Biochemist: The target is a bacterial DUF192 domain-containing protein: MNVAGIELEIELATTPEEHILGLMYRDRLGDNEGMLFVFPKEKHLSFWMKDTRIPLSIAFINADGRIVQIESMKPYSLDTHVSREKAKYALEMNDGWFKTHKVKEDDMVKIPLTSDDKKMTGNAR

The starting nanobody, numbered sequentially along its chain, is: QVQLQESGGGLVQPGGSLRLSCAASGSISDINLMGWYRQTPGNQRELVATIFSSGLSRYADSLKGRFTISRENAENTVYLQMNSLKPEDTAIYYCKYDKYDTRTDAEDYWGQGTQVTVSS

The two are predicted to dock like this:
């Protein structure tokens, strides 16, 4: 996945259990490593930092690949971070990554295809 | 309400093995995360391992290779197989059940703990 001209090493979270687990219990994330959460349809997404020790920033992304919101999230916080617009994806990176690379709301990103995205588009019917 | 019944703790010699079990009952959610934590005196509870009903699991990095978490969904029971036990593994081991309705709505339930003592 490429963002701001940088090739990212991303893990995908595509199932409900992968969504819940996320980056919980991880000790570190490399400088250009992250996790892309993929949901079956656009909705208002809610994220927290339960059991998550790595300081993270999150970008909420709509189905068209537009970043609708970016927030910083504190380790272990149970505060919810809710997308103000409907989003289909969320990208978690180390805290400050988006600011450092001048990635802003309304920027466009290219979302890699996943097997769950292919299934959710109805191709398997 | 979820109730947890832990068993399998006890005294074991260094190099020995124990198998802990924790059975969950009550209002069991479709998506839940069960796991084991341990606590030594003067320290916070630390993760040992955790596992979803799907089998998706995660271990504390320091404990990989000696401990294995597994799950029997028909009984809502999780197991911790502890091999090659060392005196440093002496602790109270707690079962935890995390109920998830959504990513941000969770209720946590803890067992009463079972003592594991590794000593000659």
């Amino acid at each position: 996945m490429n963002v701001a001209g940088i090739e990212l090493e991303i893990e995908l979270a595509t199932t409900p259990e992968e969504h819940i687990l996320g980056l919980m219990y991880r000790d570190r994330l490399g400088d250009n490593e992250g996790m892309l959460f993929v949901f079956p349809k656009e909705k208002h997404l809610s994220f927290w930092m339960k059991d998550t020790r790595i300081p993270l920033s999150i970008a909420f992304i709509n189905a068209d690949g537009r970043i609708v919101q970016i927030e910083s999230m504190k380790p272990y916080s149970l505060d919810t971070h809710v997308s103000r617009e409907k989003a289909k994806y969320a990208l978690e990176m180390n805290d400050g990554w988006f600011k450092t690379h001048k990635v802003k709301e309304d920027d466009m990103v290219k979302i890699p295809l996943t097997s769950d995205d292919k299934k959710m588009t109805g191709n398997a019917r | 309400q979820v109730q947890l019944q832990e068993s399998g703790g006890g005294l074991v010699q260094p190099g020995g093995s124990l198998r802990l079990s924790c059975a969950a009952s009550g209002s069991i959610s479709d998506i839940n995360l069960m796991g084991w934590y341990r606590q030594t005196p003067g320290n916070q509870r630390e993760l040992v391992a955790t596992i979803f009903s799907s089998g998706l699991s995660r271990y504390a990095d320091s404990l990989k290779g000696r401990f294995t978490i597994s799950r029997e969904n028909a009984e809502n029971t999780v197991y911790l197989q502890m091999n090659s036990l060392k005196p440093e593994d002496t602790a109270i081991y707690y079962c935890k059940y995390d109920k998830y309705d959504t990513r941000t709505d969770a209720e946590d339930y803890w067992g009463q703990g079972t003592q594991v003592t590794v000593s000659s």

Structural biologist: Every structure and binding outcome here is computed, and none is measured.

Biochemist: What would you expect L33V with Y100I to do to binding?

Structural biologist: Probably weaken it. The binder's Leu33, in CDR1, grazes target Met24 and Tyr25, while its Tyr100, in CDR3, rests against target Ile20. With both replaced, no reliable binding pose emerges, and neither mutation can be singled out. The starting sequence remains the working design.

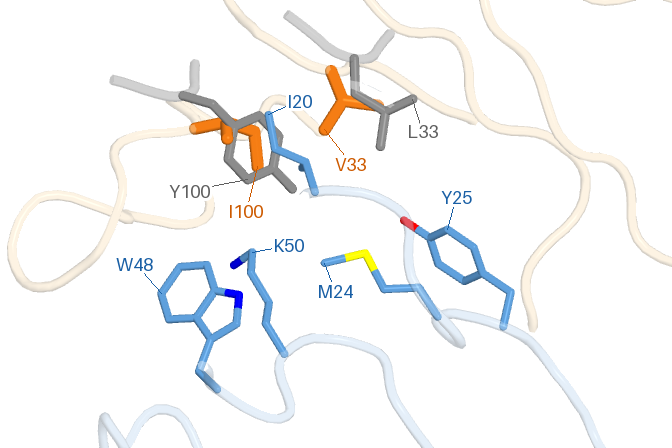
Y100I and L33V near target Ile20, Met24 and Tyr25, with old side chains gray, new ones orange and target residues blue. The close-ups each come from a single predicted structure, whose polar contacts are dashed; the text follows the consensus of the predictions, so the two can differ.

Biochemist: Is the binder improved by N32S?

Structural biologist: It appears so, with a large predicted gain. Neither side chain at this CDR1 position touches the target consistently, but the binder's Arg103 gains packing against target His19 and Ile20 and a hydrogen bond to the Ser46 backbone. The effect may be indirect, through loop positioning. N32S is carried forward.

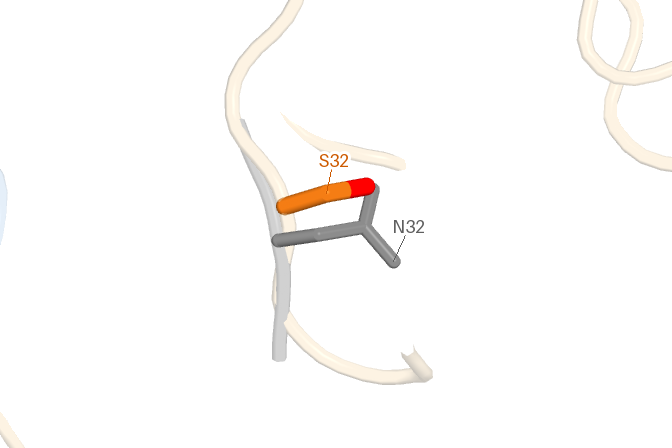
N32S, with no target residue close enough to draw.

Biochemist: If I introduce L33A and S57T, does binding go down?

Structural biologist: No, it is predicted to go up. Ala33 gives up leucine's glancing contacts, Thr57 in CDR2 now brushes target Leu21, and the binder's Ser54 gains a backbone hydrogen bond to target Glu17. Either mutation could be responsible, and both join the working design.

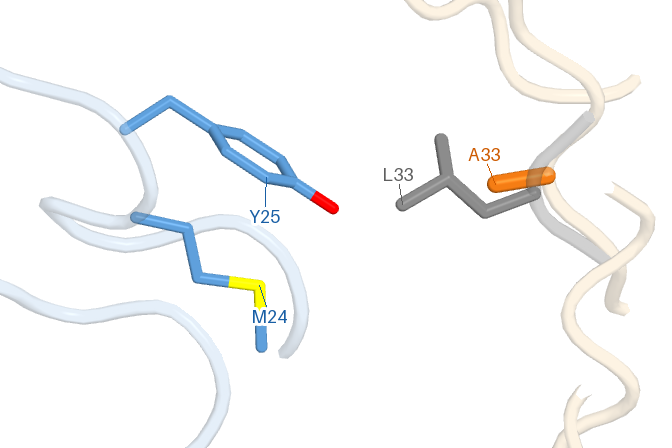
L33A near target Met24 and Tyr25.

Biochemist: Imagine a variant differing only by R58N. How would its affinity compare?

Structural biologist: Much lower, by prediction. Arg58 in CDR2 lies against target Leu21, Tyr25 and Arg26 and hydrogen-bonds to the backbone of Gly22 and Met24. Asparagine yields no dependable pose, and is presumably too short to span that loop. We keep arginine, despite the like charge on nearby Arg26.

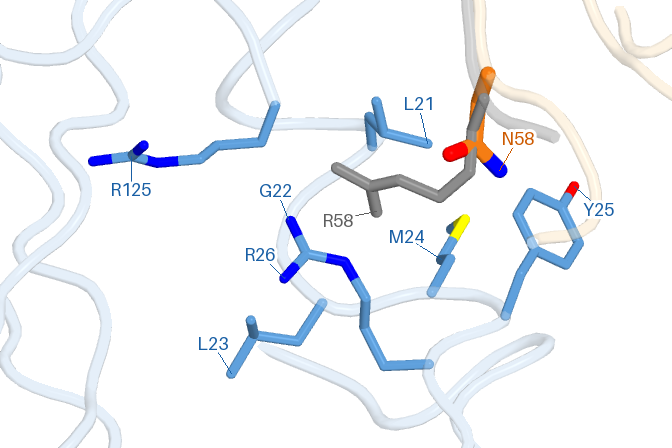
R58N beside the target stretch from Leu21 to Arg26.

Biochemist: Pick the word for binding with Y100I plus D108N: stronger or weaker?

Structural biologist: Weaker, and by a wide computed margin. The pair removes the ring that meets target Ile20 and the CDR3 charge that forms a salt bridge with target Lys50. The complex can no longer be modelled with confidence. Either loss could matter, and neither mutation is kept.

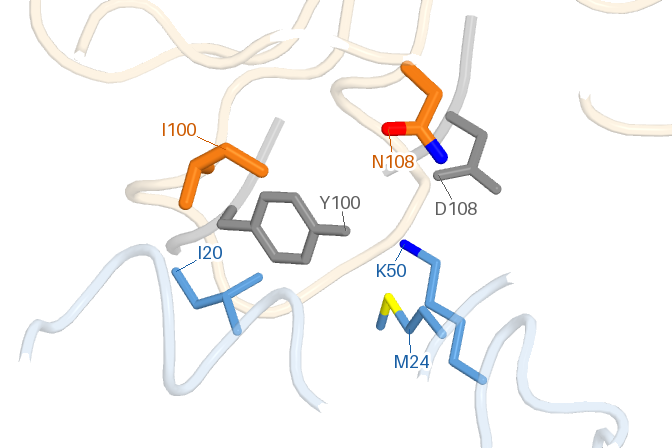
Y100I and D108N with target Ile20, Met24 and Lys50.

Biochemist: What should Y100F alone do?

Structural biologist: Probably weaken binding a great deal. Phenylalanine still packs on target Ile20, but the binder's Arg103 loses its contact with Ile20, and its Thr104 loses a hydrogen bond to target Ser46. Tyrosine's hydroxyl may help organize CDR3, though it shows no bond to the target. Tyr100 stays.

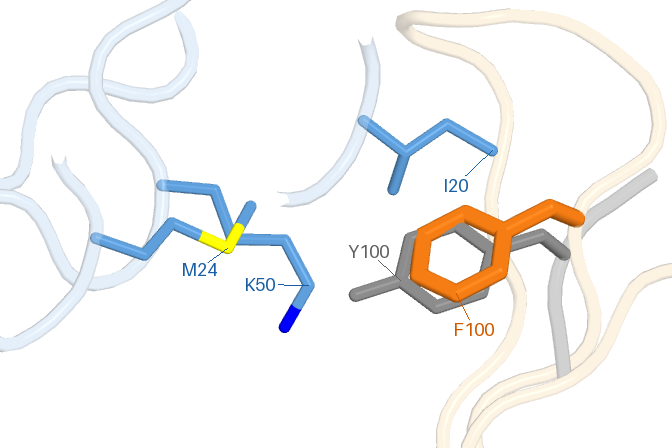
Y100F with target Ile20, Met24 and Lys50.

Biochemist: Do T50F and T104I together improve the binder?

Structural biologist: It appears not; predicted binding falls sharply, with no convincing pose. Thr50 in CDR2 sits against target Tyr25. Thr104 in CDR3 packs along target Ser46, Phe47 and Trp48 and hydrogen-bonds to Ser46. Phenylalanine might crowd the first site, and isoleucine has no hydroxyl for the second, but their effects cannot be separated. Both threonines remain.

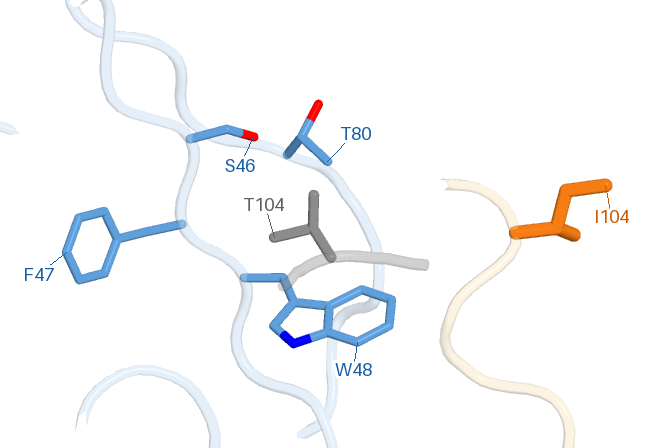
T104I laid onto the earlier design's pose, with target Ser46, Phe47, Trp48 and Thr80.

Biochemist: If I introduce S54R with K96W, does binding drop?

Structural biologist: Yes, steeply in the prediction. Ser54 in CDR2 hydrogen-bonds to target Glu17, and Lys96 in CDR3 forms a salt bridge with target Asp51. Arginine might seem a natural partner for glutamate, but both replacements add bulk, and tryptophan removes a charge. The variant finds no trustworthy pose and is dropped.

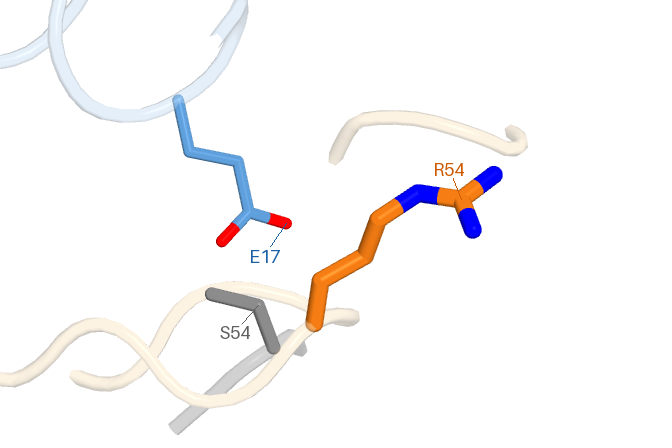
S54R beside target Glu17.

Biochemist: How would affinity compare with only K96N?

Structural biologist: It is expected to be far lower. Asparagine removes the like-charge pairing with target Lys50, but also the salt bridge to Asp51, and makes no consistent contact itself. The binder's Asp108 loses its bridge to Lys50, and framework Tyr37 stops packing on target Tyr25. Lys96 seems to support a wider network, so it stays.

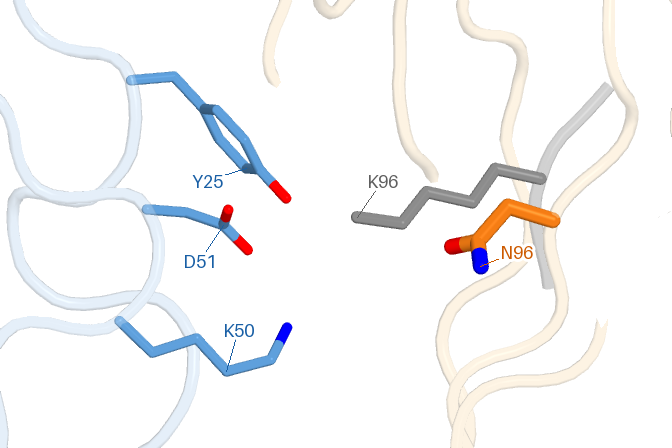
K96N with target Tyr25, Lys50 and Asp51.

Biochemist: Stronger or weaker with L56Y?

Structural biologist: Much weaker, as modelled. Leu56 in CDR2 fits against Glu17, Glu18 and Leu21 on the target's helix, whereas tyrosine keeps only Leu21. The binder also loses the hydrogen bonds from Tyr37 to Tyr25 and from Arg58 to the target backbone. The larger ring may unseat this whole face, and leucine is retained.

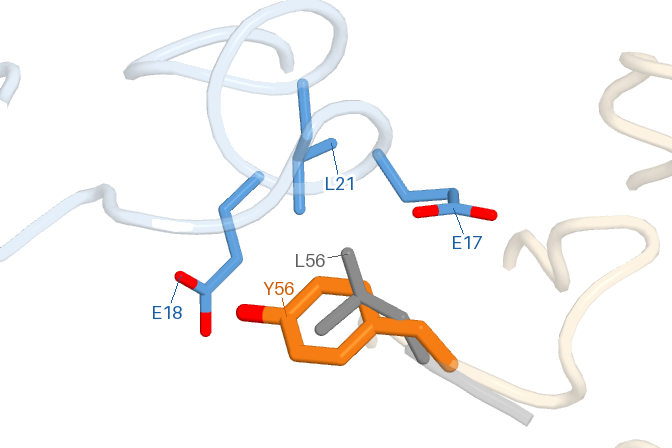
L56Y with target Glu17, Glu18 and Leu21.

Biochemist: What would you expect from S54D, if anything?

Structural biologist: Probably no real change in binding. Aspartate trades serine's hydrogen bonds to target Glu17 for packing and a like-charge approach, and the binder's Ser53 loses its bond to Glu17 too. That sounds costly, and the contacts don't explain why it is tolerated. The working design keeps Ser54.

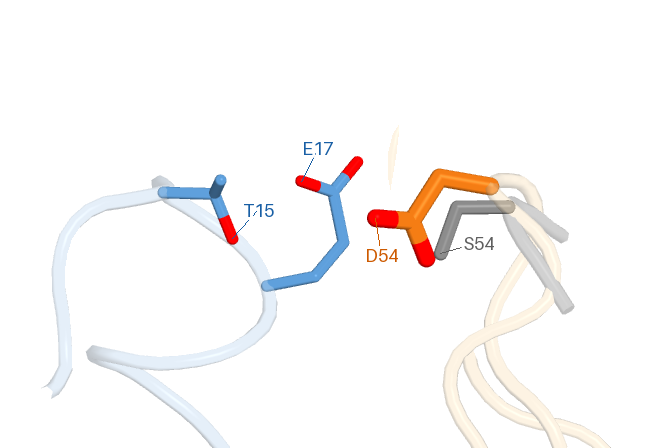
S54D near target Thr15 and Glu17.

Biochemist: Is the binder better with R103F?

Structural biologist: It appears not; computed binding worsens. Arg103 in CDR3 lies against target His19, Ile20 and Phe39, while phenylalanine meets Ile20 and Ser46. The binder's Thr104 loses its bond to Ser46, and Asp108 its bridge to Lys50. A long, flexible side chain seems to suit this spot better than a rigid ring, so arginine stays.

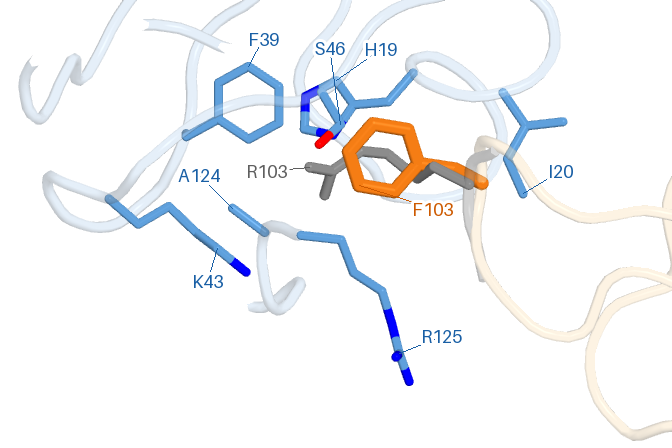
R103F with target His19, Ile20, Phe39 and Ser46.

Biochemist: If I introduce Y100Q, does binding go down?

Structural biologist: Yes, the predicted drop is large. Glutamine still touches target Ile20, but the binder's Arg103 loses His19 and Ile20, and Thr104 again loses its bond to Ser46. Neither a polar chain nor a plain ring replaces tyrosine, suggesting that the loop needs ring and hydroxyl together. Tyr100 is kept.

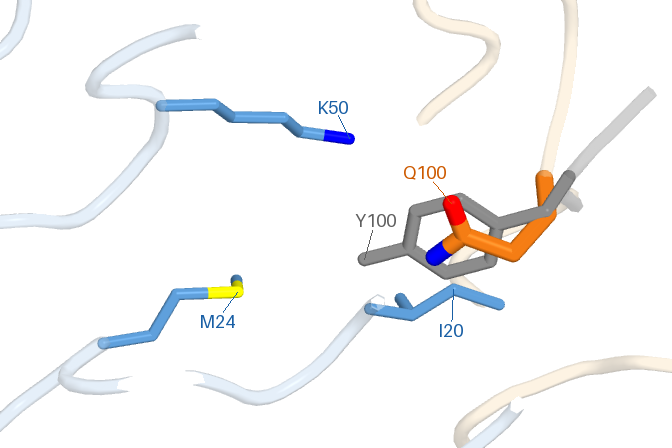
Y100Q with target Ile20, Met24 and Lys50.

Biochemist: Imagine changing only S53K. How would affinity compare?

Structural biologist: Higher, according to the prediction. Ser53 in CDR2 hydrogen-bonds to target Glu17, and with lysine the link is a backbone hydrogen bond. A positive charge near that glutamate may help, although no salt bridge appears. S53K enters the working design.

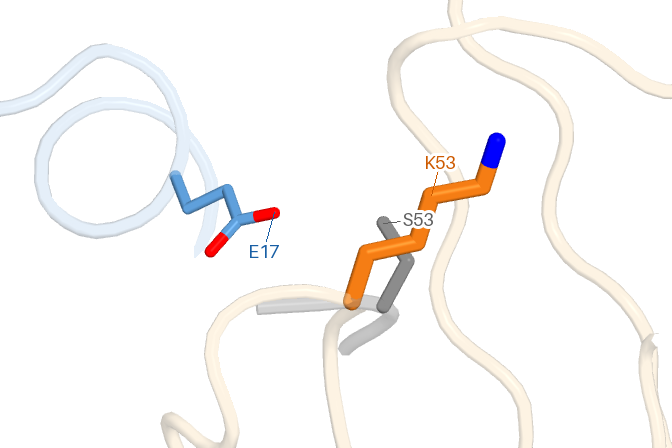
S53K beside target Glu17.

Biochemist: Which word fits D98Y, stronger or weaker?

Structural biologist: Predicted binding is weaker. This CDR3 mutation exchanges a salt bridge with target Lys50 for packing on Lys50 and Ile20. The binder's Lys96 gains a hydrogen bond to target Tyr25, but Lys53 loses its bond to Glu17, and Arg103 loses His19 and Ile20. The new contacts apparently don't repay those losses, so Asp98 remains.

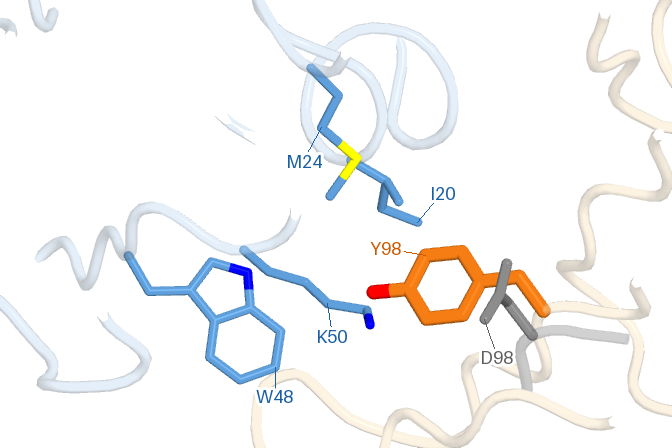
D98Y with target Ile20, Met24, Trp48 and Lys50.

Biochemist: What do you expect S54F to do?

Structural biologist: Probably weaken binding. Phenylalanine keeps the backbone hydrogen bond to target Glu17 and packs against it, but lacks serine's side-chain bond. The binder's Arg103 also loses its bond to the target's Ser46 backbone. Since aspartate is tolerated without bonding to Glu17, bulk or hydrophobicity is the likelier problem. Serine stays.

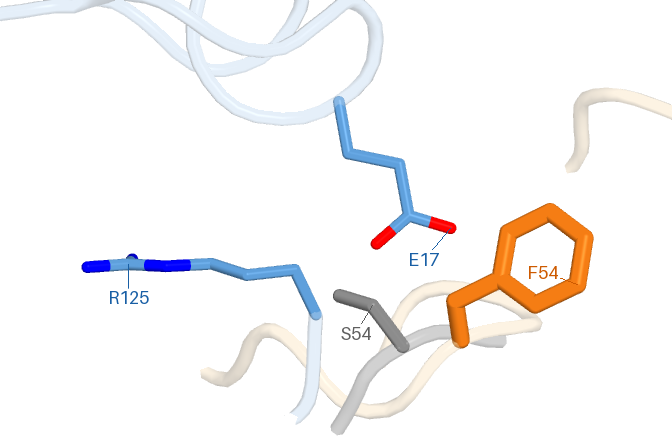
S54F with target Glu17 and Arg125.

Biochemist: Does L56F with Y100L improve things?

Structural biologist: It appears not; modelled binding is far worse, and no pose is reliable. The variant replaces both the leucine lying along the target's helix and the tyrosine on target Ile20. Each position has already resisted other substitutions, so either could be at fault. Neither mutation is adopted.

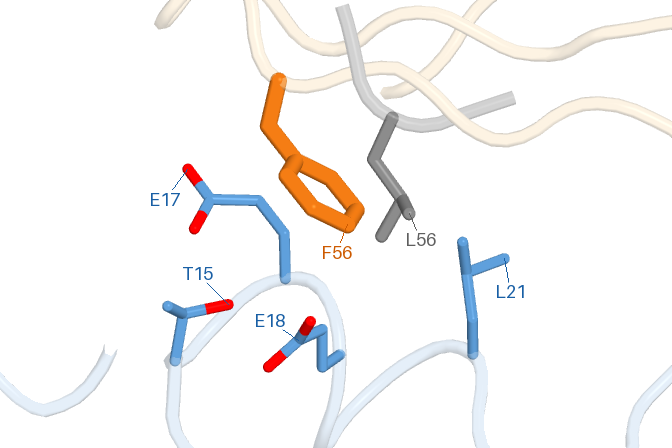
L56F with target Thr15, Glu17, Glu18 and Leu21.

Biochemist: If I introduce S54R and A106N, does binding fall?

Structural biologist: Yes, it is predicted to. Arg54 keeps the backbone bond to target Glu17 and packs there without forming a salt bridge. In CDR3, Asn106 swaps alanine's packing on target Trp48 for a hydrogen bond to Lys50. The binder also loses Asp98's bridge to Lys50, Arg103's contact with Ile20 and Thr104's bond to Ser46. The cost cannot be assigned to one mutation, and both are left out.

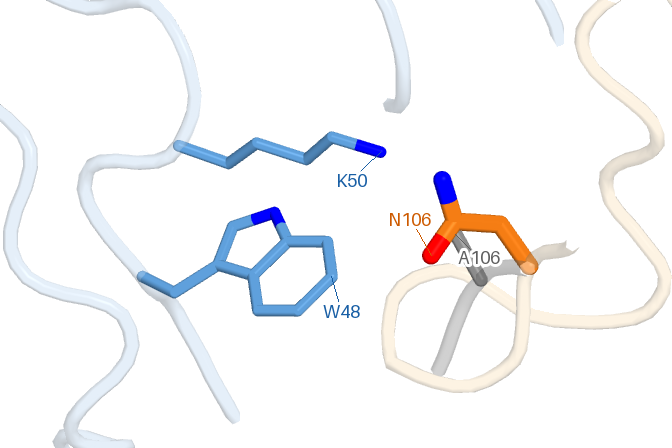
A106N with target Trp48 and Lys50.

Biochemist: Which design comes out best overall?

Structural biologist: The one carrying N32S, L33A, S53K and S57T. It has a confidently modelled interface and is predicted to bind far better than the start: QVQLQESGGGLVQPGGSLRLSCAASGSISDISAMGWYRQTPGNQRELVATIFKSGLTRYADSLKGRFTISRENAENTVYLQMNSLKPEDTAIYYCKYDKYDTRTDAEDYWGQGTQVTVSS

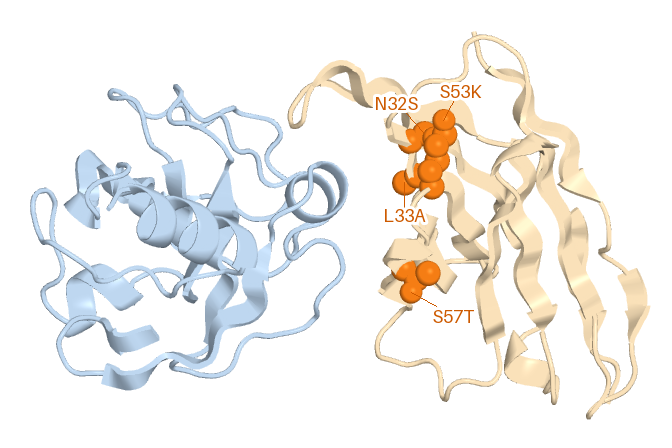
The whole final complex, with the target pale blue, the binder pale orange and side chains that differ from the start as orange spheres.

Biochemist: So what does this target want from a binder?

Structural biologist: On the target's helix, from Glu17 to Leu21, the predictions favor packing by the binder's Phe52 and a compact Leu56, with lysine at 53 and a small polar residue at 54. The following loop suits a long Arg58 that bonds to its backbone, while binder Tyr37, Leu47 and Thr50 surround target Tyr25.

In CDR3, they favor tyrosine at 100 and arginine at 103 against target Ile20, with Thr104 and Ala106 along Ser46 to Trp48, though those two are changed only in pairs. Around target Lys50, they favor keeping the charged set of Lys96, Asp98 and Asp108.

They disfavor aromatic replacements at 54, 56, 98 and 103, asparagine at 58 or 96, and even conservative change at 100. The predicted gains come from the edges of the interface, including smaller CDR1 side chains, with the central contact residues left in place.